# A minibinder against an N-acetyltransferase domain

The starting design is a 91-residue minibinder that lies with its third helix against an N-acetyltransferase domain-containing protein from Pseudomonadota.

Target sequence: MNPARDGAAHGNRSDGAHMTPNTTNIDIRPATPADAPAIAAIHVASWQATYPGIMPAAFLAGLSVEKRTASWRHALDAGRPRVALAFAEGGPAGWIAYGPTRDIDKDRTWGEIEAIYLHPAHCGKGVGAALVDHACRALHDMGHEWVSLWVLFKNHRARAFYEREGFVAEDDIKTFEIEHTPIEEVRYWRALPW

Starting design: MEKIDVKEIIELLKENGIDVEKLPRFIDGLEKYEKNPEAFDELNKFDFLLMFINIKKHYPVLKDFDFNGMPDTDFEEILKEFIEFLKKKAQ

Co-folded model of the target and the binder:
């Protein structure tokens, strides 16, 4: 069984559970600096669709595609993190950023998924699972044996997704504040399979 | 003290017993800000805050400093406060 693959046996694949070429036609490639505008647009749109009720409204309203584009161009020029961009139905559908762990309590055998965001119009169609599969294979090829990620505790949809993808939640919850709003995060992990 | 000097922050961290070789992404975040502050957006600040919280967990010398009030507080102002905090601890 391919642990990083969207479960085709679940029959989700778009226009039908049996065979639907378009629901399995997800093209993933490394991002380049020219992709920064598309990555930024998806980033901002995804946050503004996902985090109402979790993040302060003023924080979400202040997100700028223009600033986010400049930030992503810089990161893509530096090659840190690694970013892959998914295409579905001929357009950008989502992206994933990954690399060696940033966490001080993990050694170099740990990789990290730093972010994964889908355009809201492409959610629930296997793009996320394909991106996770891509990143986990790349991290394993880099020599990592484990992968972790952080997700907001109240982002129940993302948590359910990671659990379906074979990630296990840690017991500890980290708490911090944004504009006097308590924000809780939980770390998930999994073995990098074969 | 108008411009943030990441090299100074690195030396102050070392003077406070913090192993900066284990913090490449935190240092990269500071360098990203130093190089192009206008490209350092709210999501960059969010990622930086998360990294800092992890670092505080492992270095008790940092327990009394917080990057509170983001994004409401000017990031440069908070970094200047961090520099002053580290200087005080190094004495």
């Amino acid at each position: 069984m391919n642990p990083a693959r969207d479960g085709a046996a679940h029959g989700n694949r778009s226009d039908g559970a049996h065979m639907t070429p378009n629901t399995t036609n997800i093209d993933i490639r490394p991002a380049t600096p020219a992709d920064a505008p598309a990555i930024a647009a998806i980033h901002v749109a995804s946050w503004q669709a996902t985090y109402p009720g979790i993040m302060p409204a003023a924080f979400l309203a202040g997100l700028s595609v223009e600033k986010r584009t400049a930030s992503w161009r810089h990161a893509l020029d530096a090659g840190r993190p690694r970013v892959a961009l998914a295409f579905a139905e001929g357009g950008p559908a989502g992206w994933i950023a990954y690399g060696p762990t940033r966490d001080i309590d993990k050694d170099r055998t740990w990789g990290e998924i730093e972010a994964i965001y889908l355009h809201p119009a492409h959610c629930g169609k296997g793009v996320g699972a394909a991106l996770v599969d891509h990143a986990c294979r790349a991290l394993h090829d880099m020599g990592h044996e484990w992968v972790s990620l952080w997700v907001l505790f109240k982002n129940h949809r993302a948590r359910a997704f990671y659990e379906r993808e074979g990630f296990v939640a840690e017991d500890d919850i980290k708490t911090f504040e944004i504009e006097h709003t308590p924000i809780e995060e939980v770390r998930y992990w999994r073995a990098l399979p074969w | 003290m108008e411009k943030i000097d990441v090299k100074e922050i690195i030396e102050l961290l070392k003077e406070n017993g913090i192993d900066v070789e284990k913090l490449p992404r935190f240092i990269d975040g500071l360098e990203k800000y130093e190089k192009n502050p206008e490209a350092f957006d709210e999501l960059n600040k969010f990622d930086f805050l998360l990294m800092f919280i992890n670092i505080k967990k492992h270095y008790p010398v940092l327990k009394d400093f917080d990057f509170n009030g983001m994004p409401d507080t000017d990031f440069e102002e908070i970094l200047k406060e961090f520099i002053e905090f580290l200087k005080k601890k190094a004495q």

Every structure and every effect on binding described here is computed, not measured in an experiment.

On binder helix 3, L43 and F46 meet a largely hydrophobic target surface around W47 and F59, while L49 and L50 lean on the target's F176. Binder helix 2 and the following loop face the target's arginines R68, R80 and R102. Each design is made from the best one so far, the baseline, and compared with it.

## Helix 2 and the end of helix 3

With D28→L, the modelled interaction gets much weaker, so the start remains the baseline. The aspartate, on helix 2, forms a salt bridge with the target's R80. Leucine is similar in size but uncharged, and the variant cannot be placed reliably on the target, suggesting that this charge pair helps position the binder.

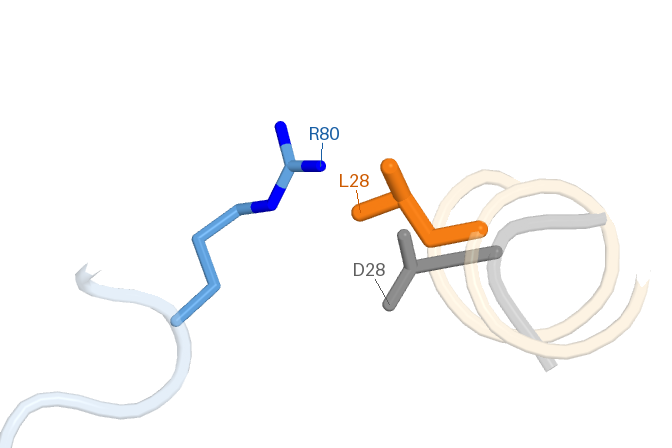
D28→L laid onto the earlier pose near target R80, with the old side chain gray, the new one orange and target residues blue. Here and below, any dashes link polar atoms that lie close in one sampled model; the text counts only contacts that most of the models share.

K57→E + H58→Y is expected to enhance affinity and becomes the baseline. Both positions lie at the end of helix 3. Lysine only grazes the target's D172 and K174, whereas glutamate forms a salt bridge with K174. Tyrosine keeps histidine's contact with target I104 and also reaches D105. Elsewhere, binder M51 meets target R102. Charge pairing and a larger ring may both help, but their contributions cannot be separated.

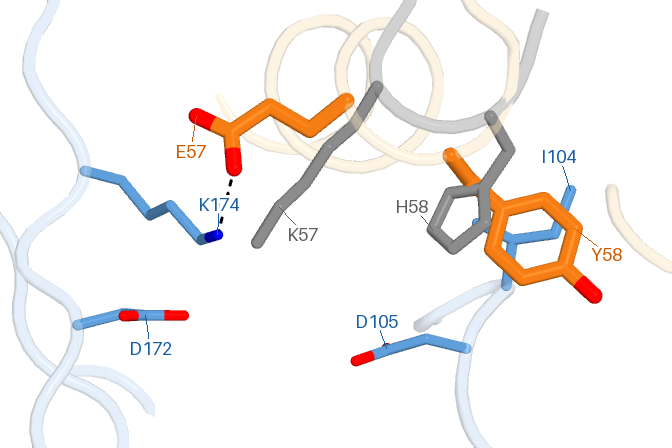
K57→E + H58→Y with target I104, D105, D172 and K174.

## The loop before helix 3 and the central surface

D41→Y is expected to reduce affinity sharply and is dropped. This loop aspartate rests against the target's K67 and R68, forming a salt bridge with the arginine. Tyrosine offers bulk but no charge to these basic residues, which may explain why no dependable binding arrangement emerges.

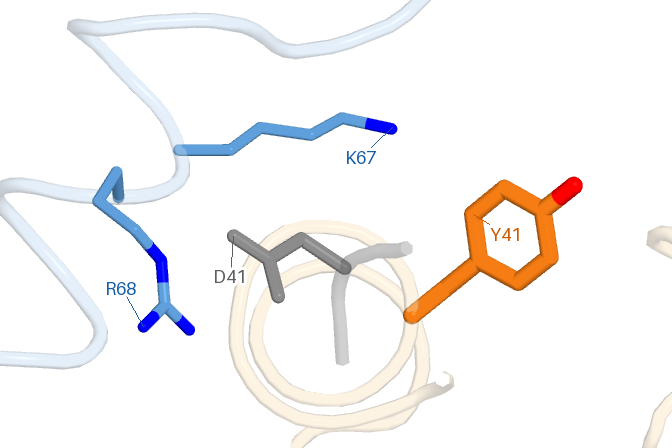
D41→Y laid onto the earlier pose, beside target K67 and R68.

F46→Y strengthens the modelled interaction and is carried forward. Phenylalanine, on helix 3, sits among the target's W47, M55, F176 and I178. Tyrosine retains these neighbours, adds R5, F59 and I183, and hydrogen-bonds to E185. The site seems to suit an aromatic ring with a polar tip, even though binder N54 loses its hydrogen bond to target D103.

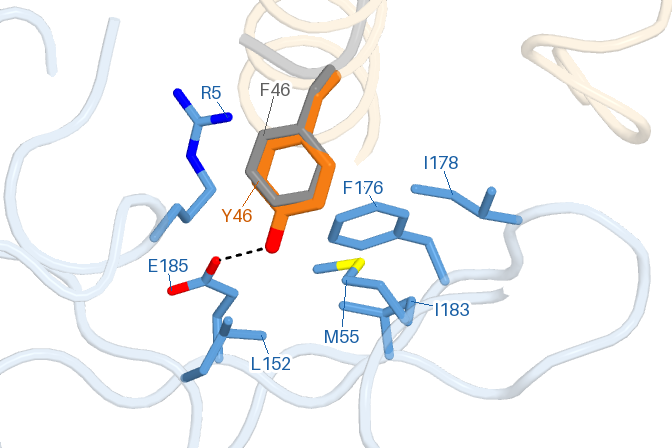
F46→Y among target residues including M55, F176, I178, I183 and E185.

## Around the target's R102 and I178

R25→W is expected to enhance affinity and joins the baseline. On helix 2, arginine pairs with the target's E114 but also lies close to the positive R102. Tryptophan gives up that salt bridge, lies against target R80 and R102, and hydrogen-bonds to the backbone of T101. Replacing charge repulsion with a broad, flat surface for the arginines is a plausible explanation. Contacts also shift elsewhere, with binder F67 and N68 engaging target F176 and E177.

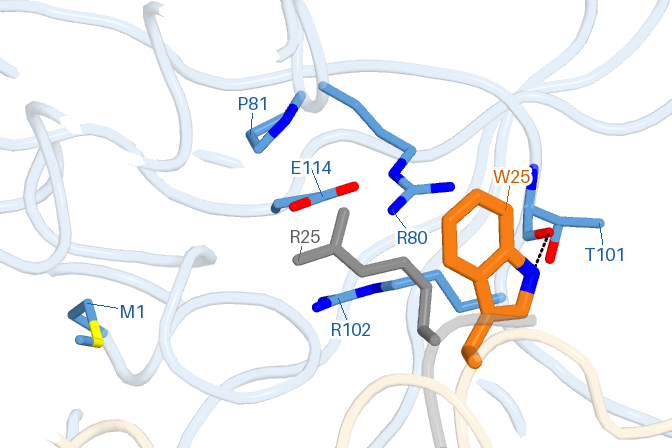
R25→W with target R80, T101, R102 and E114.

P71→F leaves predicted affinity about the same, so proline stays. In the baseline, this loop position has no consistent partner. Phenylalanine reaches the target's F59 and I178, but binder F67 and N68 lose contact with target F176, and the hydrogen bond to E177 disappears. The gains and losses may cancel.

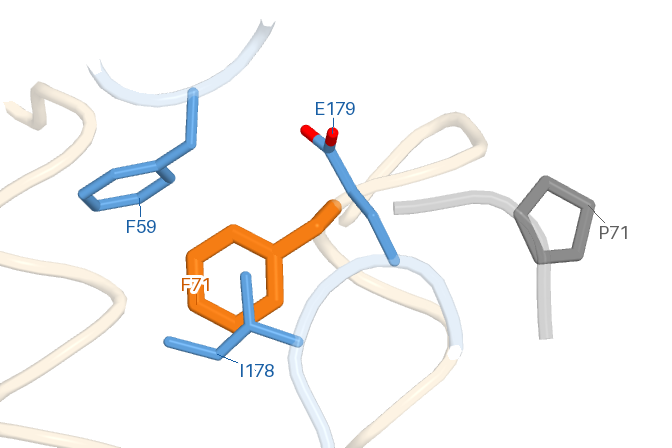
P71→F near target F59, I178 and E179, with the old binder laid onto the new pose.

The modelled interaction gets weaker with D47→A, which is not kept. This helix 3 aspartate forms a salt bridge with the target's R102, whereas alanine only touches target R5. That small contact probably cannot replace the charge pair.

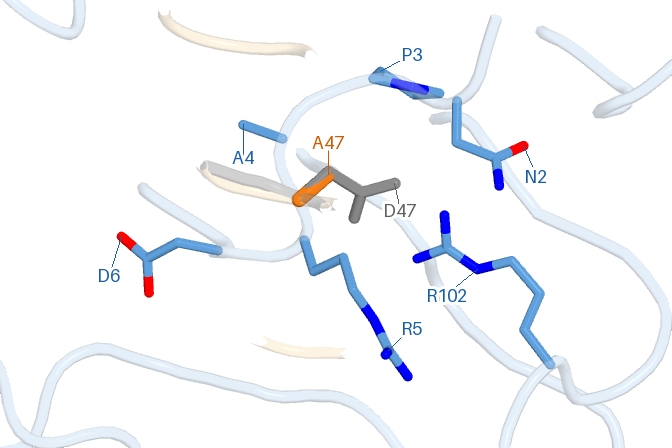
D47→A with target R102 and residues N2 to D6.

## Along helix 3 and its flanks

Y46→S is expected to reduce affinity greatly, and the baseline stands. Tyrosine spans the target's hydrophobic surface and bonds to E185, while the serine variant has no reliable placement. A hydroxyl alone seems insufficient without the ring that fills the site and carries it to its partner.

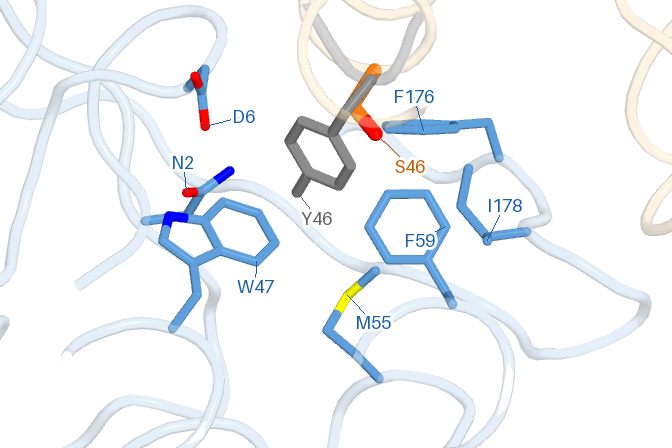
Y46→S laid onto the earlier pose, among target W47, M55, F59, F176 and I178.

Y46→F + Y58→H weakens the modelled interaction, so both tyrosines stay. Phenylalanine loses the hydrogen bond to target E185 and the contacts with F59 and I183. Histidine still touches target I104 but no longer D105. The earlier single substitution at position 46 suggests that it accounts for at least part of the loss, while the share of position 58 remains unknown.

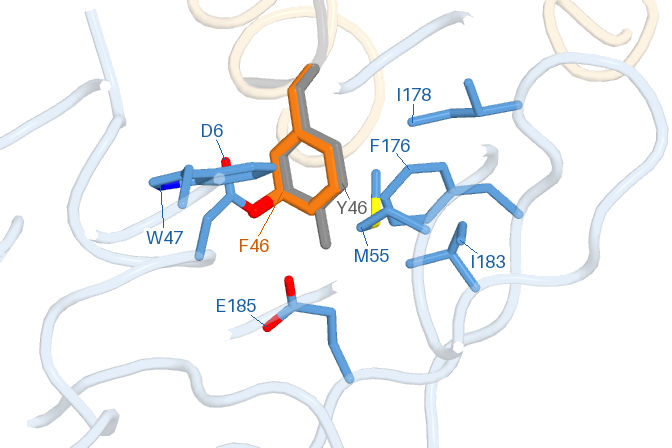
Y46→F with target W47, M55, F176, I178, I183 and E185.

For W25→Y + N54→A, expected affinity falls, and neither substitution is retained. The smaller ring at 25 keeps target R102 but loses R80 and the backbone bond to T101. On helix 3, asparagine rests against target W150 and K174, whereas alanine only brushes I104. Either change, or both, could be responsible.

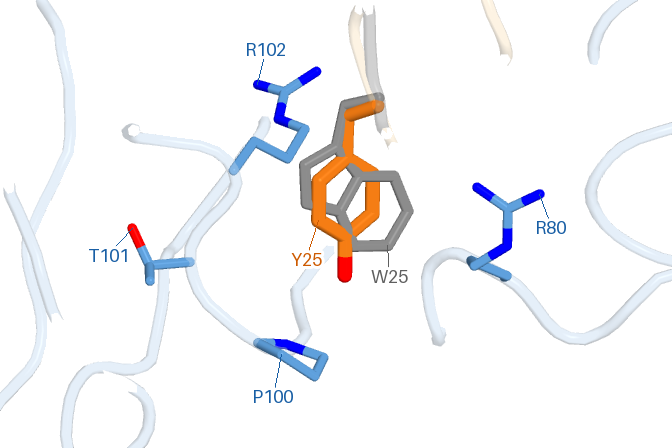
W25→Y with target R80, P100, T101 and R102.

N54→E also makes the modelled interaction weaker and is set aside. Glutamate keeps the contact with target W150 and gains a salt bridge to R187, but it leaves K174 and approaches the acidic D103 and D105. Repulsion may outweigh the new pairing, so a salt bridge has to be judged together with its surroundings.

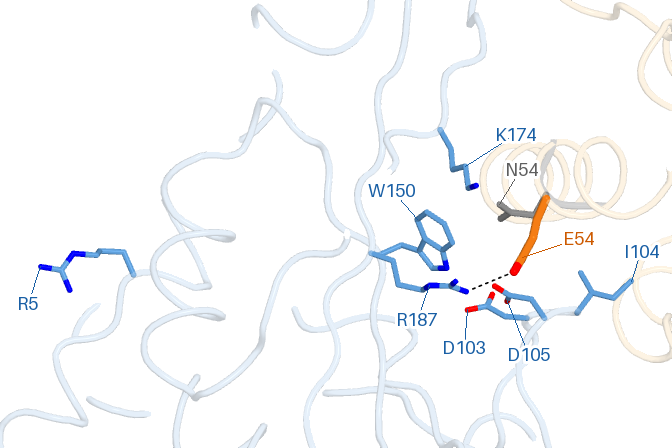
N54→E with target D103, D105, W150, K174 and R187.

Y46→V brings a large drop in predicted affinity, leaving the baseline unchanged. Of tyrosine's target partners, valine retains only F59 and I178. Binder L50 and N54 also lose contact with target W150. Hydrophobicity alone appears inadequate here, since a short, branched side chain cannot cover the same surface or bond to E185.

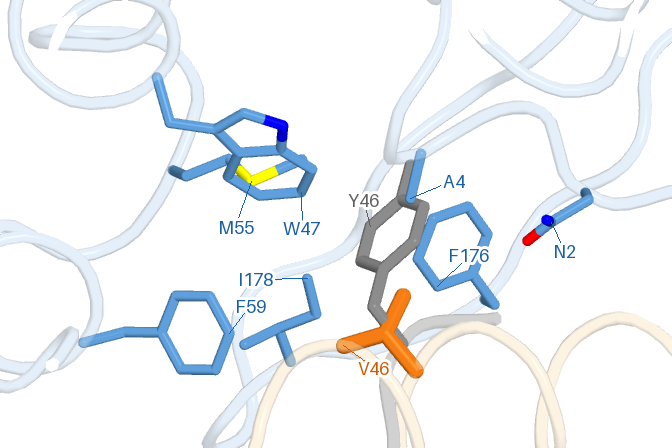
Y46→V among target W47, M55, F59, F176 and I178.

With L43→K, the modelled interaction becomes much weaker, and leucine stays. Near the start of helix 3, leucine nestles against the target's H43, W47, L63 and R68. Lysine loses W47 and L63 and brings a positive charge close to R68, while binder N44 loses its hydrogen bond to target S71. Poorer hydrophobic contact and repulsion probably both contribute.

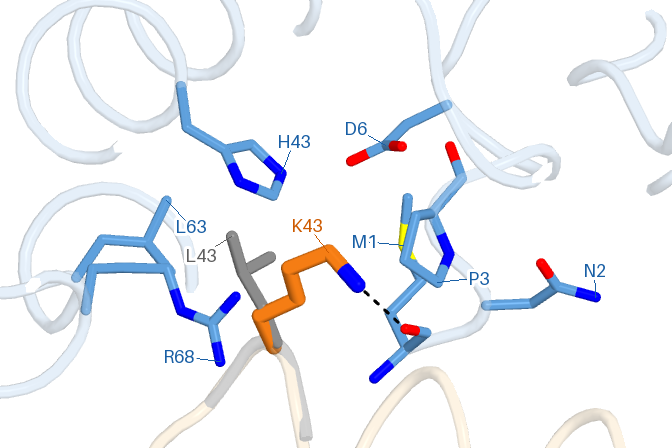
L43→K with target H43, L63 and R68.

D41→V + N54→M is expected to reduce affinity severely and is discarded. It removes the aspartate that pairs with target R68 and the asparagine beside target W150 and K174. The resulting complex is too uncertain for new contacts to be read. The outcome resembles that of D41→Y, which makes the lost charge a suspect, but methionine may contribute too.

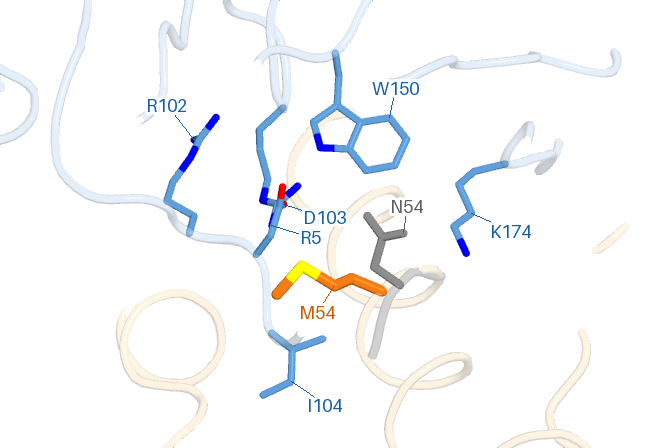
N54→M laid onto the earlier pose, near target D103, I104, W150 and K174.

## The edges of the interface

I55→V makes the modelled interaction much weaker and is not adopted. This helix 3 isoleucine only skims the target's I104, and valine has no consistent target contact. Apart from small shifts elsewhere, such as binder E42 leaving target L63, little changes. The contacts do not explain so large an effect.

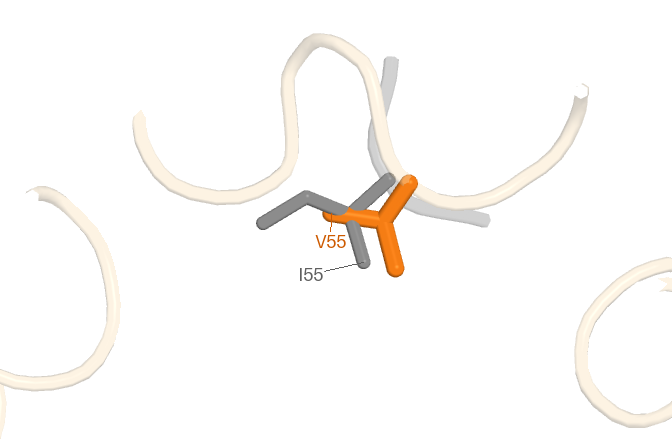
I55→V with the old binder laid onto the new pose and no target residue close enough to draw.

Predicted affinity is essentially unchanged by P60→G, and the baseline keeps proline. Neither residue makes steady contact with the target from this loop after helix 3, which fits its tolerance of the more flexible glycine.

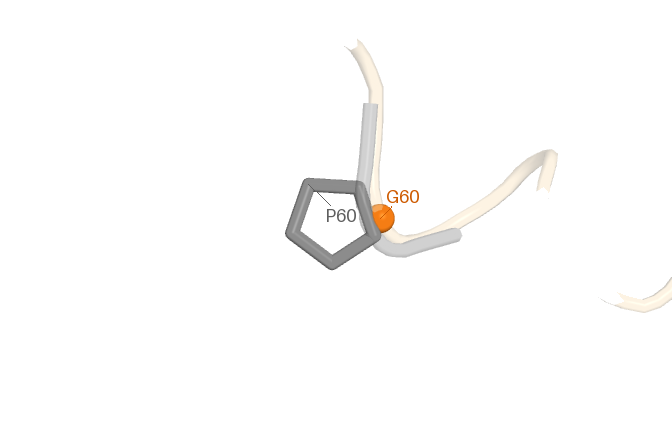
P60→G, with no target residue close enough to draw.

D28→R is expected to reduce affinity greatly, so aspartate remains. The substitution replaces the negative partner of target R80 with a positive one, and no trustworthy bound arrangement results. Since neutral leucine also fares very poorly, loss of the salt bridge may be explanation enough, with or without added repulsion.

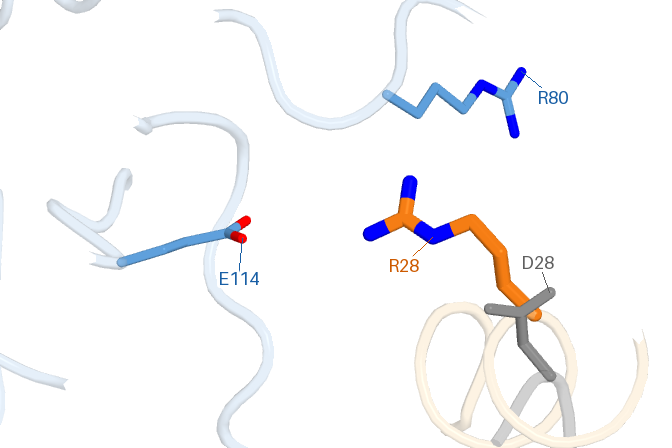
D28→R laid onto the earlier pose, near target R80 and E114.

## The whole interface

The best design of the series carries R25→W + F46→Y + K57→E + H58→Y. Its modelled interaction is much stronger than that of the start, and its interface is predicted with confidence.

Final sequence: MEKIDVKEIIELLKENGIDVEKLPWFIDGLEKYEKNPEAFDELNKYDFLLMFINIKEYYPVLKDFDFNGMPDTDFEEILKEFIEFLKKKAQ

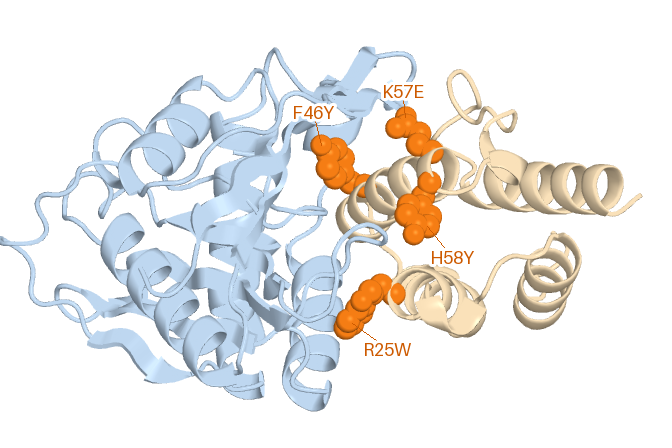
The whole final complex, with the target pale blue, the binder pale orange and the side chains that differ from the start as orange spheres.

At the centre, the predictions favor a hydrophobic helix face. Leucine at binder position 43 meets the target's W47 and L63, and tyrosine at 46 covers the surface from W47 to I183 while bonding to E185. Binder L49 and L50 lie against target F176, though neither is varied here.

Around this centre, they favor aspartates at binder positions 28, 41 and 47, facing the target's R80, R68 and R102 respectively, and tryptophan at 25 against R80 and R102. Glutamate at 57 and tyrosine at 58 are supported as a pair. Asparagine is preferred to glutamate at 54, and isoleucine to valine at 55, the latter for unclear reasons.

The predictions argue against removing the acidic partners of the target's arginines, shrinking the side chain at 46, placing a positive charge at 43, or setting an acid at 54 beside the target's D103 and D105.